# Tuning an antibody Fv against uroporphyrinogen-III synthase

The target is uroporphyrinogen-III synthase from an unclassified Thioalkalivibrio, possibly a single domain of it.

Target sequence: ADAAETGRVTGLIEALIAGEVDAIAFTSQAQVRRLLAVARAGDRHDMLGVALERTVVAAIGPVVAEELRAHGISPAVVPEGRYFMKPLVSALTRHLRGTA

Starting Fv, numbered sequentially along its heavy (HC) and light (LC) chains: VH: QVQLVQSGAEVKKPGASVKVSCKASGYTFDIYGISWVRQAPGQGIEWMGWINPGDGDTNYAQKVQGRVTMTTDRSTSTAYMDLRSLRSDDTAVYYCARDGLSEFWVISIRAALGVWGQGTTVTVSS VL: DVVMTQSPLSLPVTLGQPASISCRSSQSLVNPFGLTGLNWFQQRPGQSPRRLIYKASSRDSGVPDRFSGSGSGTDFTLKISRVEAEDVGFYYCMQSLQDPYTFGGGTKVEIK

Every structure and binding outcome here comes from computation, and nothing has been measured.

## Around the target's Arg8 and Gly11

Round 1. With the starting design as the reference, what do HC Ile31→Leu in CDR-H1 and HC Glu103→Asp in CDR-H3 do?

Result: The pair is predicted to impair binding. HC Ile31 rests against target Arg8 and Gly11, while HC Glu103 grazes Arg8. The mutant cannot be placed reliably, so contacts cannot explain the loss. The reference stays.

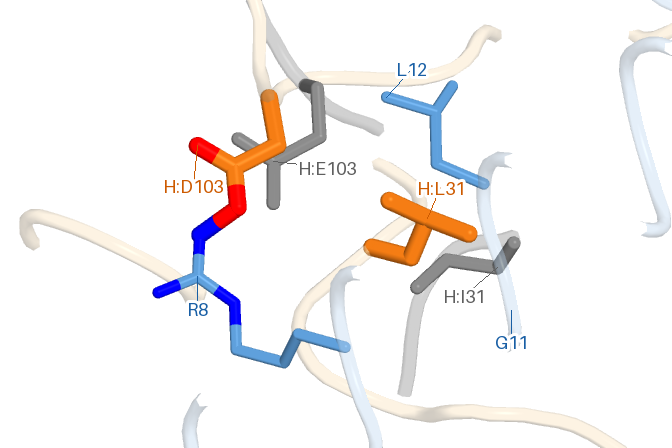
HC Ile31→Leu and HC Glu103→Asp near target Arg8, Gly11 and Leu12, with old side chains gray, new ones orange and the target blue. Dashes in these pictures mark polar contacts in a single prediction; some don't hold up in repeat predictions, and the text doesn't count them.

Round 2. How do HC Thr28→Leu in CDR-H1 and HC Arg110→Lys in CDR-H3 fare?

Result: Computed binding is essentially unchanged. HC Leu28 only brushes target Gly11, where threonine packed. HC Lys110 keeps arginine's hydrogen bonds to target Gly19 and Asp22 but loses its packing on Gly19 and Glu20. The pose shifts, and neither mutation is kept.

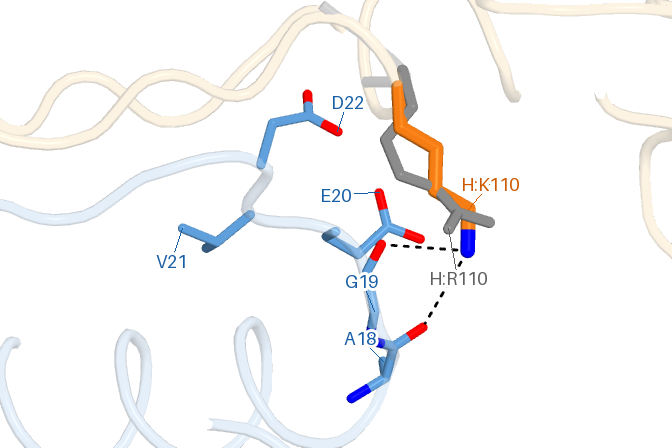
HC Arg110→Lys beside target residues Ala18 to Asp22.

Round 3. What follows from HC Gly54→Tyr in CDR-H2 with LC Phe33→Leu in CDR-L1?

Result: The calculation favors this design, which becomes the reference. Glycine made no steady contact, whereas HC Tyr54 lies against target Arg8, plausibly because a flat ring suits arginine's planar group. LC Leu33 gives up packing on target Leu92. As the pose shifts, HC Asp30 gains a salt bridge with Arg8, while HC Trp50 and HC Asp99 release target Arg97. Neither mutation can be credited alone.

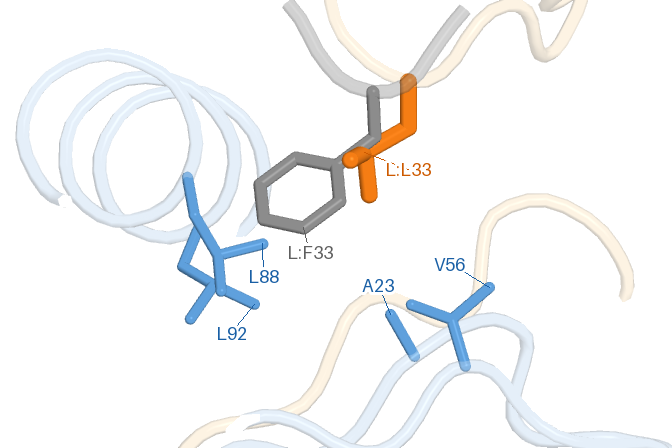
LC Phe33→Leu with target Ala23, Val56, Leu88 and Leu92.

## CDR-H3 and its neighbours

Round 4. What is the effect of HC Tyr32→Asn in CDR-H1 and HC Asp99→Gln in CDR-H3?

Result: Computed binding goes down sharply, and both are dropped. HC Tyr32 hydrogen-bonds to target Glu20, while HC Asp99 has no steady partner on the target. The shorter asparagine may not reach Glu20, but the mutant's position is too uncertain to tell.

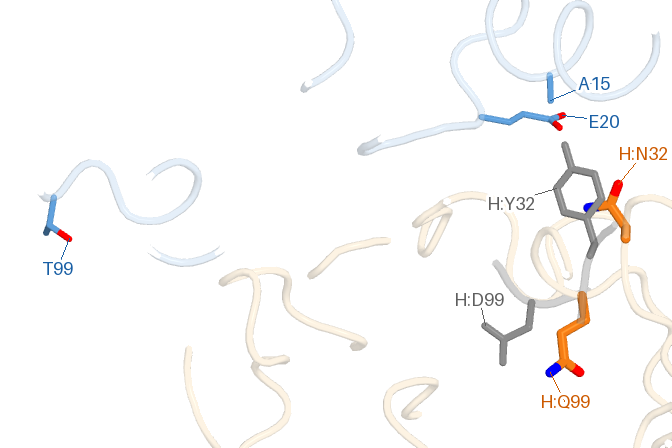
HC Tyr32→Asn and HC Asp99→Gln with target Ala15, Glu20 and Thr99.

Round 5. Within CDR-H3, what about HC Ser102→Arg and HC Ile109→Gln?

Result: This is expected to be a much weaker binder, so the reference holds. HC Ser102 makes no steady target contact, and HC Ile109 hydrogen-bonds to target Asp22 through its backbone. No trustworthy pose emerges for the mutant, leaving the cause open.

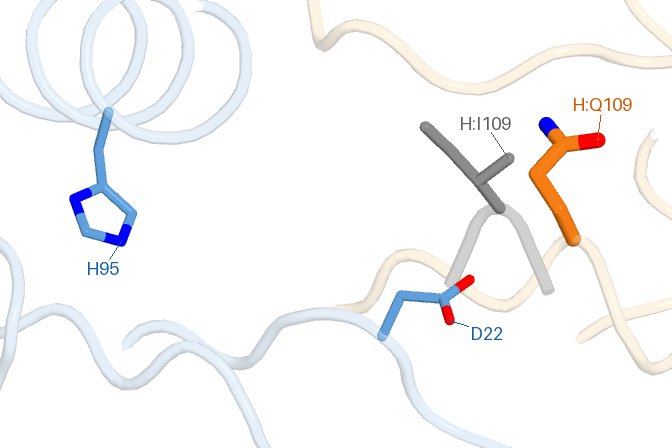
HC Ile109→Gln with target Asp22 and His95.

Round 6. What happens when CDR-H3 is trimmed by HC Trp105→Gly and HC Arg110→Ala?

Result: The pair is predicted to be beneficial and is carried forward. HC Gly105 loses tryptophan's packing on target Ala25 and Leu92 but keeps the main-chain hydrogen bond with Ala25. HC Ala110 loses contact with target Ala18 and Gly19, yet still packs on Glu20 and bonds to Asp22 through its backbone. The pose shifts, bringing LC Leu33 onto Leu92. Less bulk may let the loop settle along the target's strand.

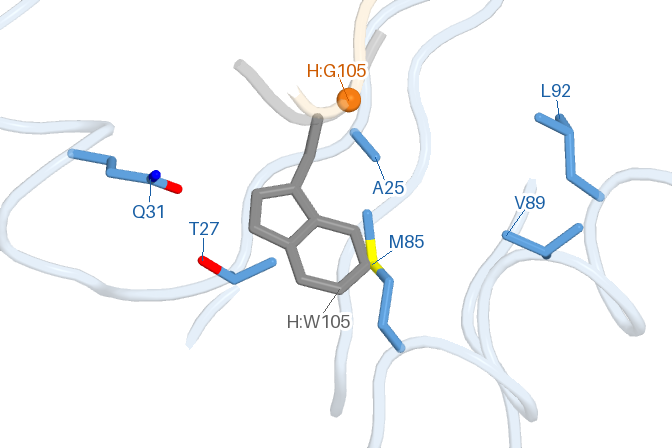
HC Trp105→Gly with target Ala25, Thr27, Gln31, Met85, Val89 and Leu92.

Round 7. How do HC Tyr54→Trp and, at the base of CDR-H3, HC Arg98→Lys compare with the reference?

Result: They are predicted to be neutral and are not adopted. HC Trp54 still packs on target Arg8, and HC Lys98 preserves the salt bridge with target Glu20, although HC Asp30 loses its own with Arg8. Ring character and positive charge seem to matter more than exact identity.

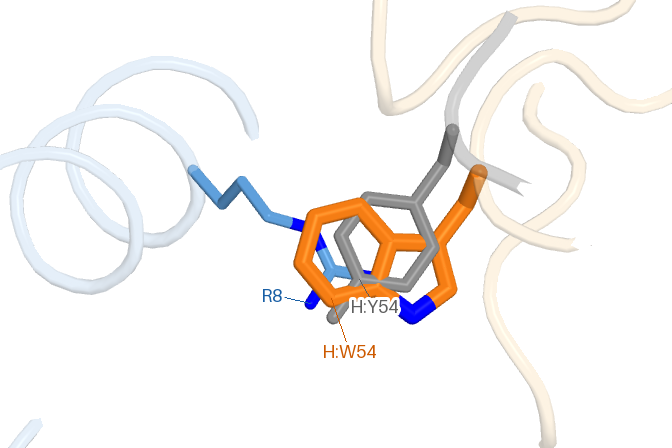
HC Tyr54→Trp beside target Arg8.

Round 8. What does HC Ile31→Leu do alongside HC Phe104→Trp in CDR-H3?

Result: Computed binding stays about level, and the reference remains. HC Leu31 keeps packing on target Gly11 but not Arg8. In a shifted pose, HC Trp104 meets target Thr27, whereas phenylalanine met Met85. Leucine is tolerated here, which casts suspicion on HC Glu103→Asp in round 1, though the background differs.

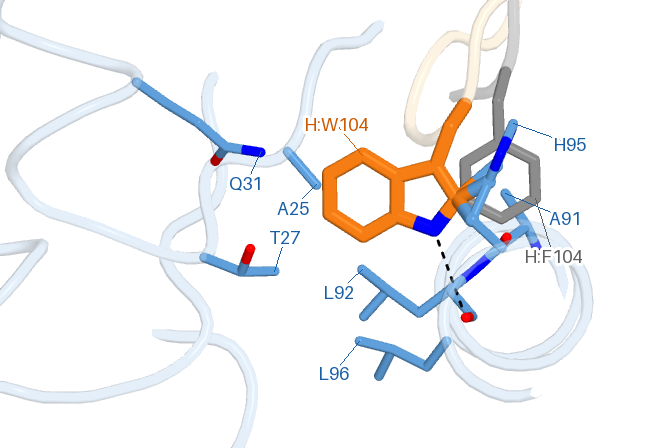
HC Phe104→Trp with target Ala25, Thr27, Gln31 and Leu92.

Round 9. What comes of HC Phe104→Leu and HC Ala111→Val, both in CDR-H3?

Result: The calculation disfavors them, and they are discarded. HC Leu104 loses the contact with target Met85 and finds no steady replacement, perhaps lacking an aromatic ring's reach. HC Val111 still packs on target Glu20, but HC Ala110 no longer does, possibly displaced by its branched neighbour.

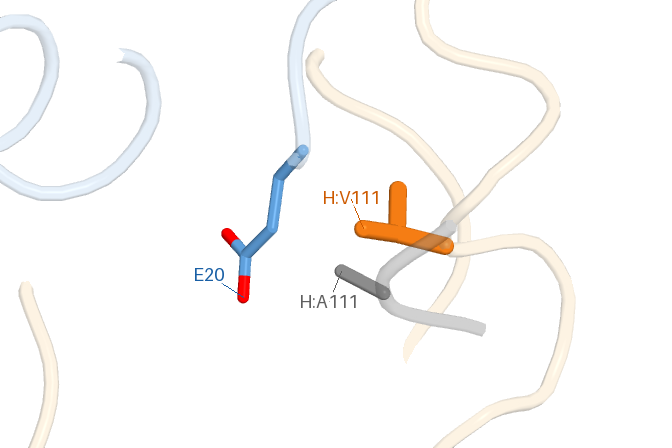
HC Ala111→Val beside target Glu20.

Round 10. How does the Fv respond to HC Leu101→Ser in CDR-H3 and LC Lys55→His in CDR-L2?

Result: Computed binding goes down, so neither stays. Small, polar HC Ser101 abandons the nonpolar patch of target Ala15 and Val21 that leucine covered. LC His55, probably uncharged, offers target Asp22 a hydrogen bond in place of lysine's salt bridge. Either loss could be responsible, and the pose also shifts.

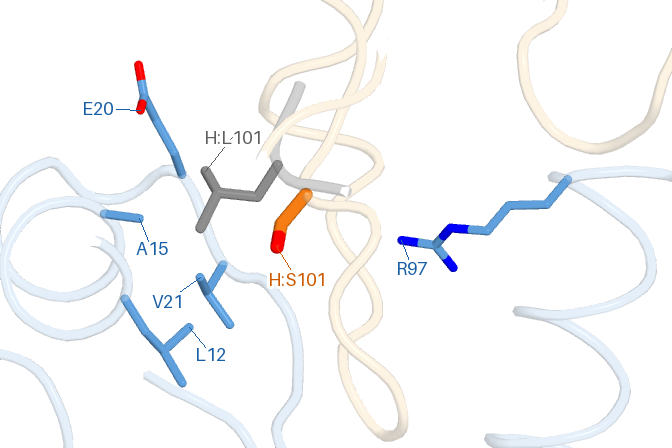
HC Leu101→Ser with target Leu12, Ala15, Glu20, Val21 and Arg97.

Round 11. And HC Leu101→Pro with HC Ala110→Gly?

Result: These are predicted to impair binding severely and are set aside. HC Pro101 only skims target Ala15, Glu20 and Val21, and may distort the loop. HC Gly110 keeps its backbone bond to target Asp22 but has no methyl group to lay against Glu20.

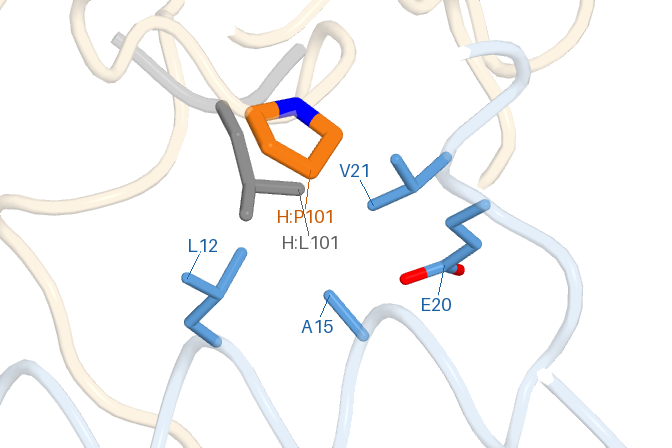
HC Leu101→Pro with target Leu12, Ala15, Glu20 and Val21.

## The light-chain loops and the target's C-terminal end

Round 12. What do LC Leu97→Phe and LC Asp99→Tyr do in CDR-L3?

Result: Computed binding goes up, making this the reference. Neither old residue touches the target steadily by this stage. LC Phe97 now packs on target His95, and LC Tyr99 on target Arg97 and Gly98. Broad rings probably bridge a gap to the end of this helix, though their separate contributions are unknown.

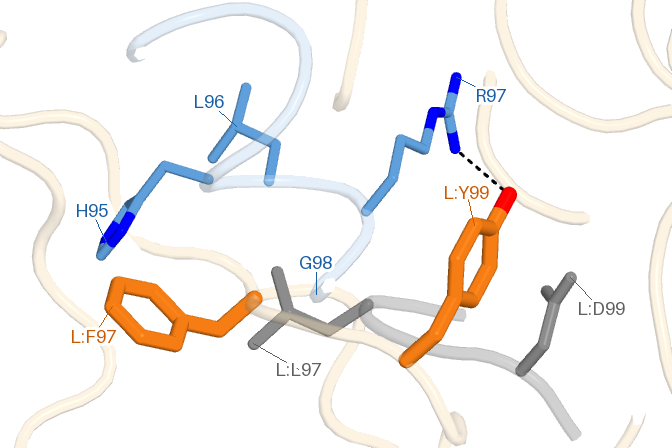
LC Leu97→Phe and LC Asp99→Tyr with target His95, Leu96, Arg97 and Gly98.

Round 13. In CDR-L1, what about LC Pro32→Gly and LC Gly37→Ala?

Result: The predicted effect is neutral, and the reference is retained. LC Gly32 forfeits proline's packing on target Leu92, while LC position 37 has no steady target contact either way. The proline contact appears dispensable, unless alanine compensates indirectly.

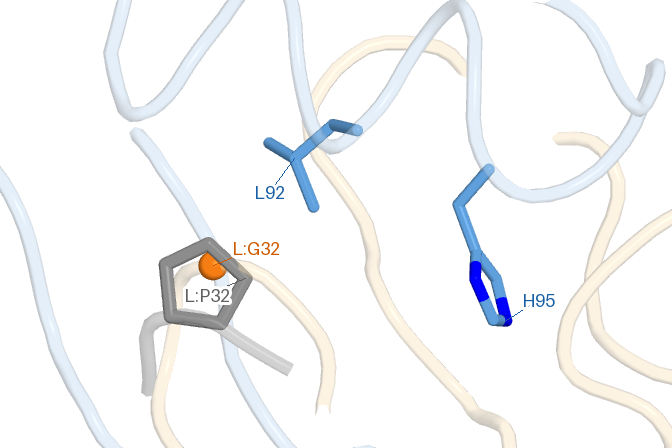
LC Pro32→Gly with target Leu92 and His95.

Round 14. What follows from LC Ser96→Glu and LC Tyr99→Phe in CDR-L3?

Result: The pair is predicted to be strongly deleterious and is not kept. LC Phe99 preserves the packing on target Arg97 and Gly98. Serine barely reached target Leu96, whereas LC Glu96 forms a backbone hydrogen bond to His95. However, the pose shifts: HC Gly105 loses its bond with target Ala25, HC Leu101 leaves Ala15, and HC Tyr32 stops packing on Glu20. These losses probably outweigh the gains, which include a salt bridge from HC Asp55 to Arg97.

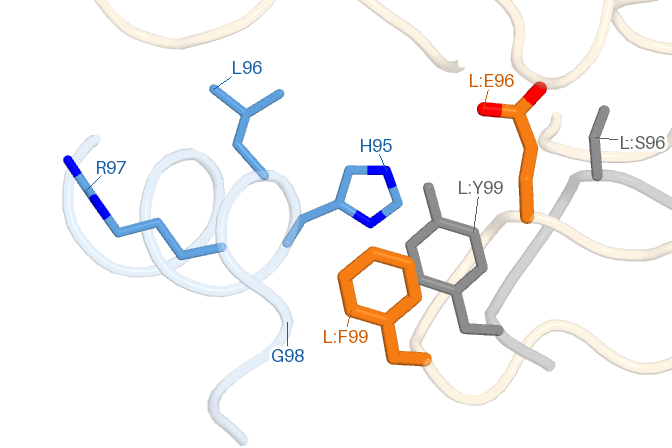
LC Ser96→Glu and LC Tyr99→Phe with target His95, Leu96, Arg97 and Gly98.

## CDR-L3 and CDR-H3

Round 15. How does HC Ala110→Gly fare with LC Tyr99→Asp?

Result: A weaker binder is expected, and the reference stands. HC Gly110 again loses packing on target Glu20. LC Asp99 scarcely reaches target Arg97 and Gly98, suggesting that an opposite charge does not replace a ring's coverage here.

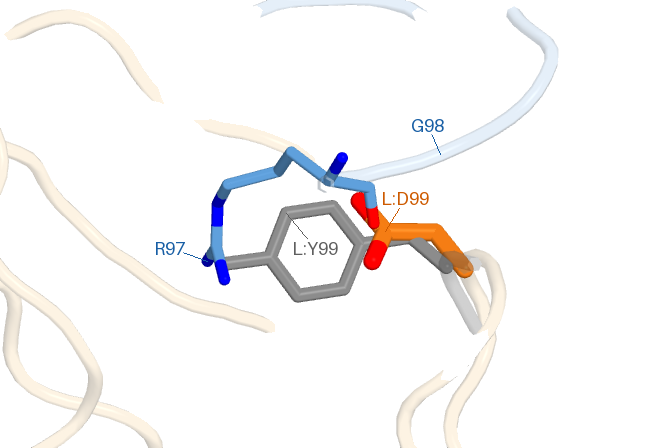
LC Tyr99→Asp with target Arg97 and Gly98.

Round 16. What do HC Gly105→Leu and HC Ile107→Asn do in CDR-H3?

Result: Both together are disfavored by the calculation and left behind. Main-chain bonds to target Asp22, Ala23 and Ala25 survive, and HC Leu105 adds packing on Val89. HC Asn107 still meets target Leu92 but stops packing on Ala23. A polar amide may suit this nonpolar spot poorly, or renewed bulk at HC 105 may be costly.

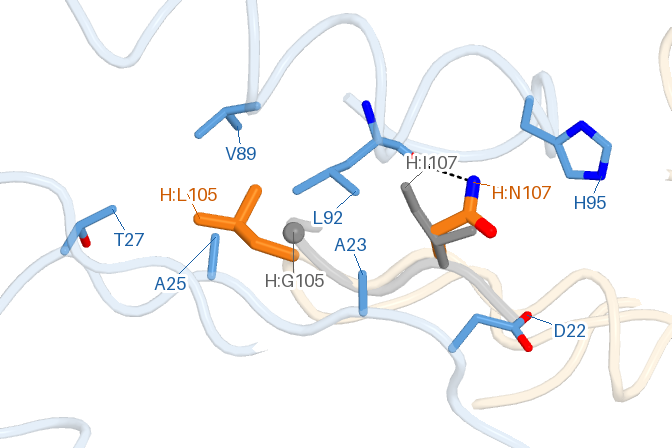
HC Gly105→Leu and HC Ile107→Asn with target Asp22, Ala23, Ala25, Val89 and Leu92.

## What the target asks of a binder

The best design comes from round 12 and is predicted to bind far better than the start, with a confidently modelled interface. It carries HC Gly54→Tyr, HC Trp105→Gly, HC Arg110→Ala, LC Phe33→Leu, LC Leu97→Phe and LC Asp99→Tyr.

Final Fv: VH: QVQLVQSGAEVKKPGASVKVSCKASGYTFDIYGISWVRQAPGQGIEWMGWINPYDGDTNYAQKVQGRVTMTTDRSTSTAYMDLRSLRSDDTAVYYCARDGLSEFGVISIAAALGVWGQGTTVTVSS VL: DVVMTQSPLSLPVTLGQPASISCRSSQSLVNPLGLTGLNWFQQRPGQSPRRLIYKASSRDSGVPDRFSGSGSGTDFTLKISRVEAEDVGFYYCMQSFQYPYTFGGGTKVEIK

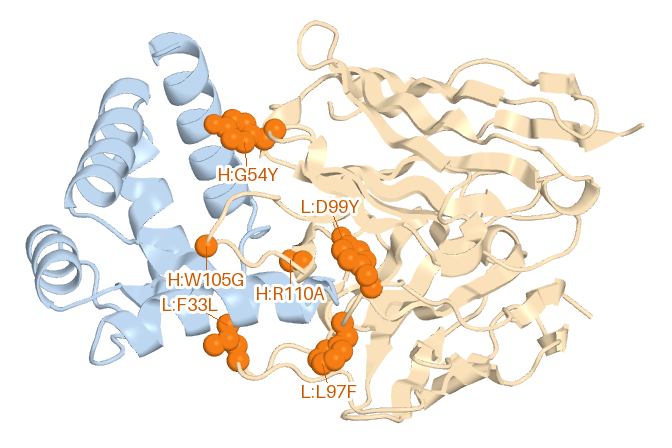
The final complex, with the target pale blue, the binder pale orange and side chains that differ from the start as orange spheres.

Because mutations came in pairs, individual preferences are inferences. The predictions favor a CDR-H3 backbone paired with the target strand from Asp22 to Ala25, with glycine at HC 105 and alanines at HC 110 and 111. They favor branched nonpolar side chains at HC 101, over target Ala15 and Val21, and at HC 107, over Ala23 and Leu92.

Around this core, they favor aromatic rings at HC 54 against target Arg8, at HC 104, and at LC 97 and 99 against target His95, Arg97 and Gly98. Positive charges at HC 98 and LC 55 complement target Glu20 and Asp22, and HC Tyr32 adds a hydrogen bond to Glu20.

The predictions argue against serine or proline at HC 101, a polar residue at HC 107, glycine at HC 110, and new contacts that come at the expense of the strand pairing.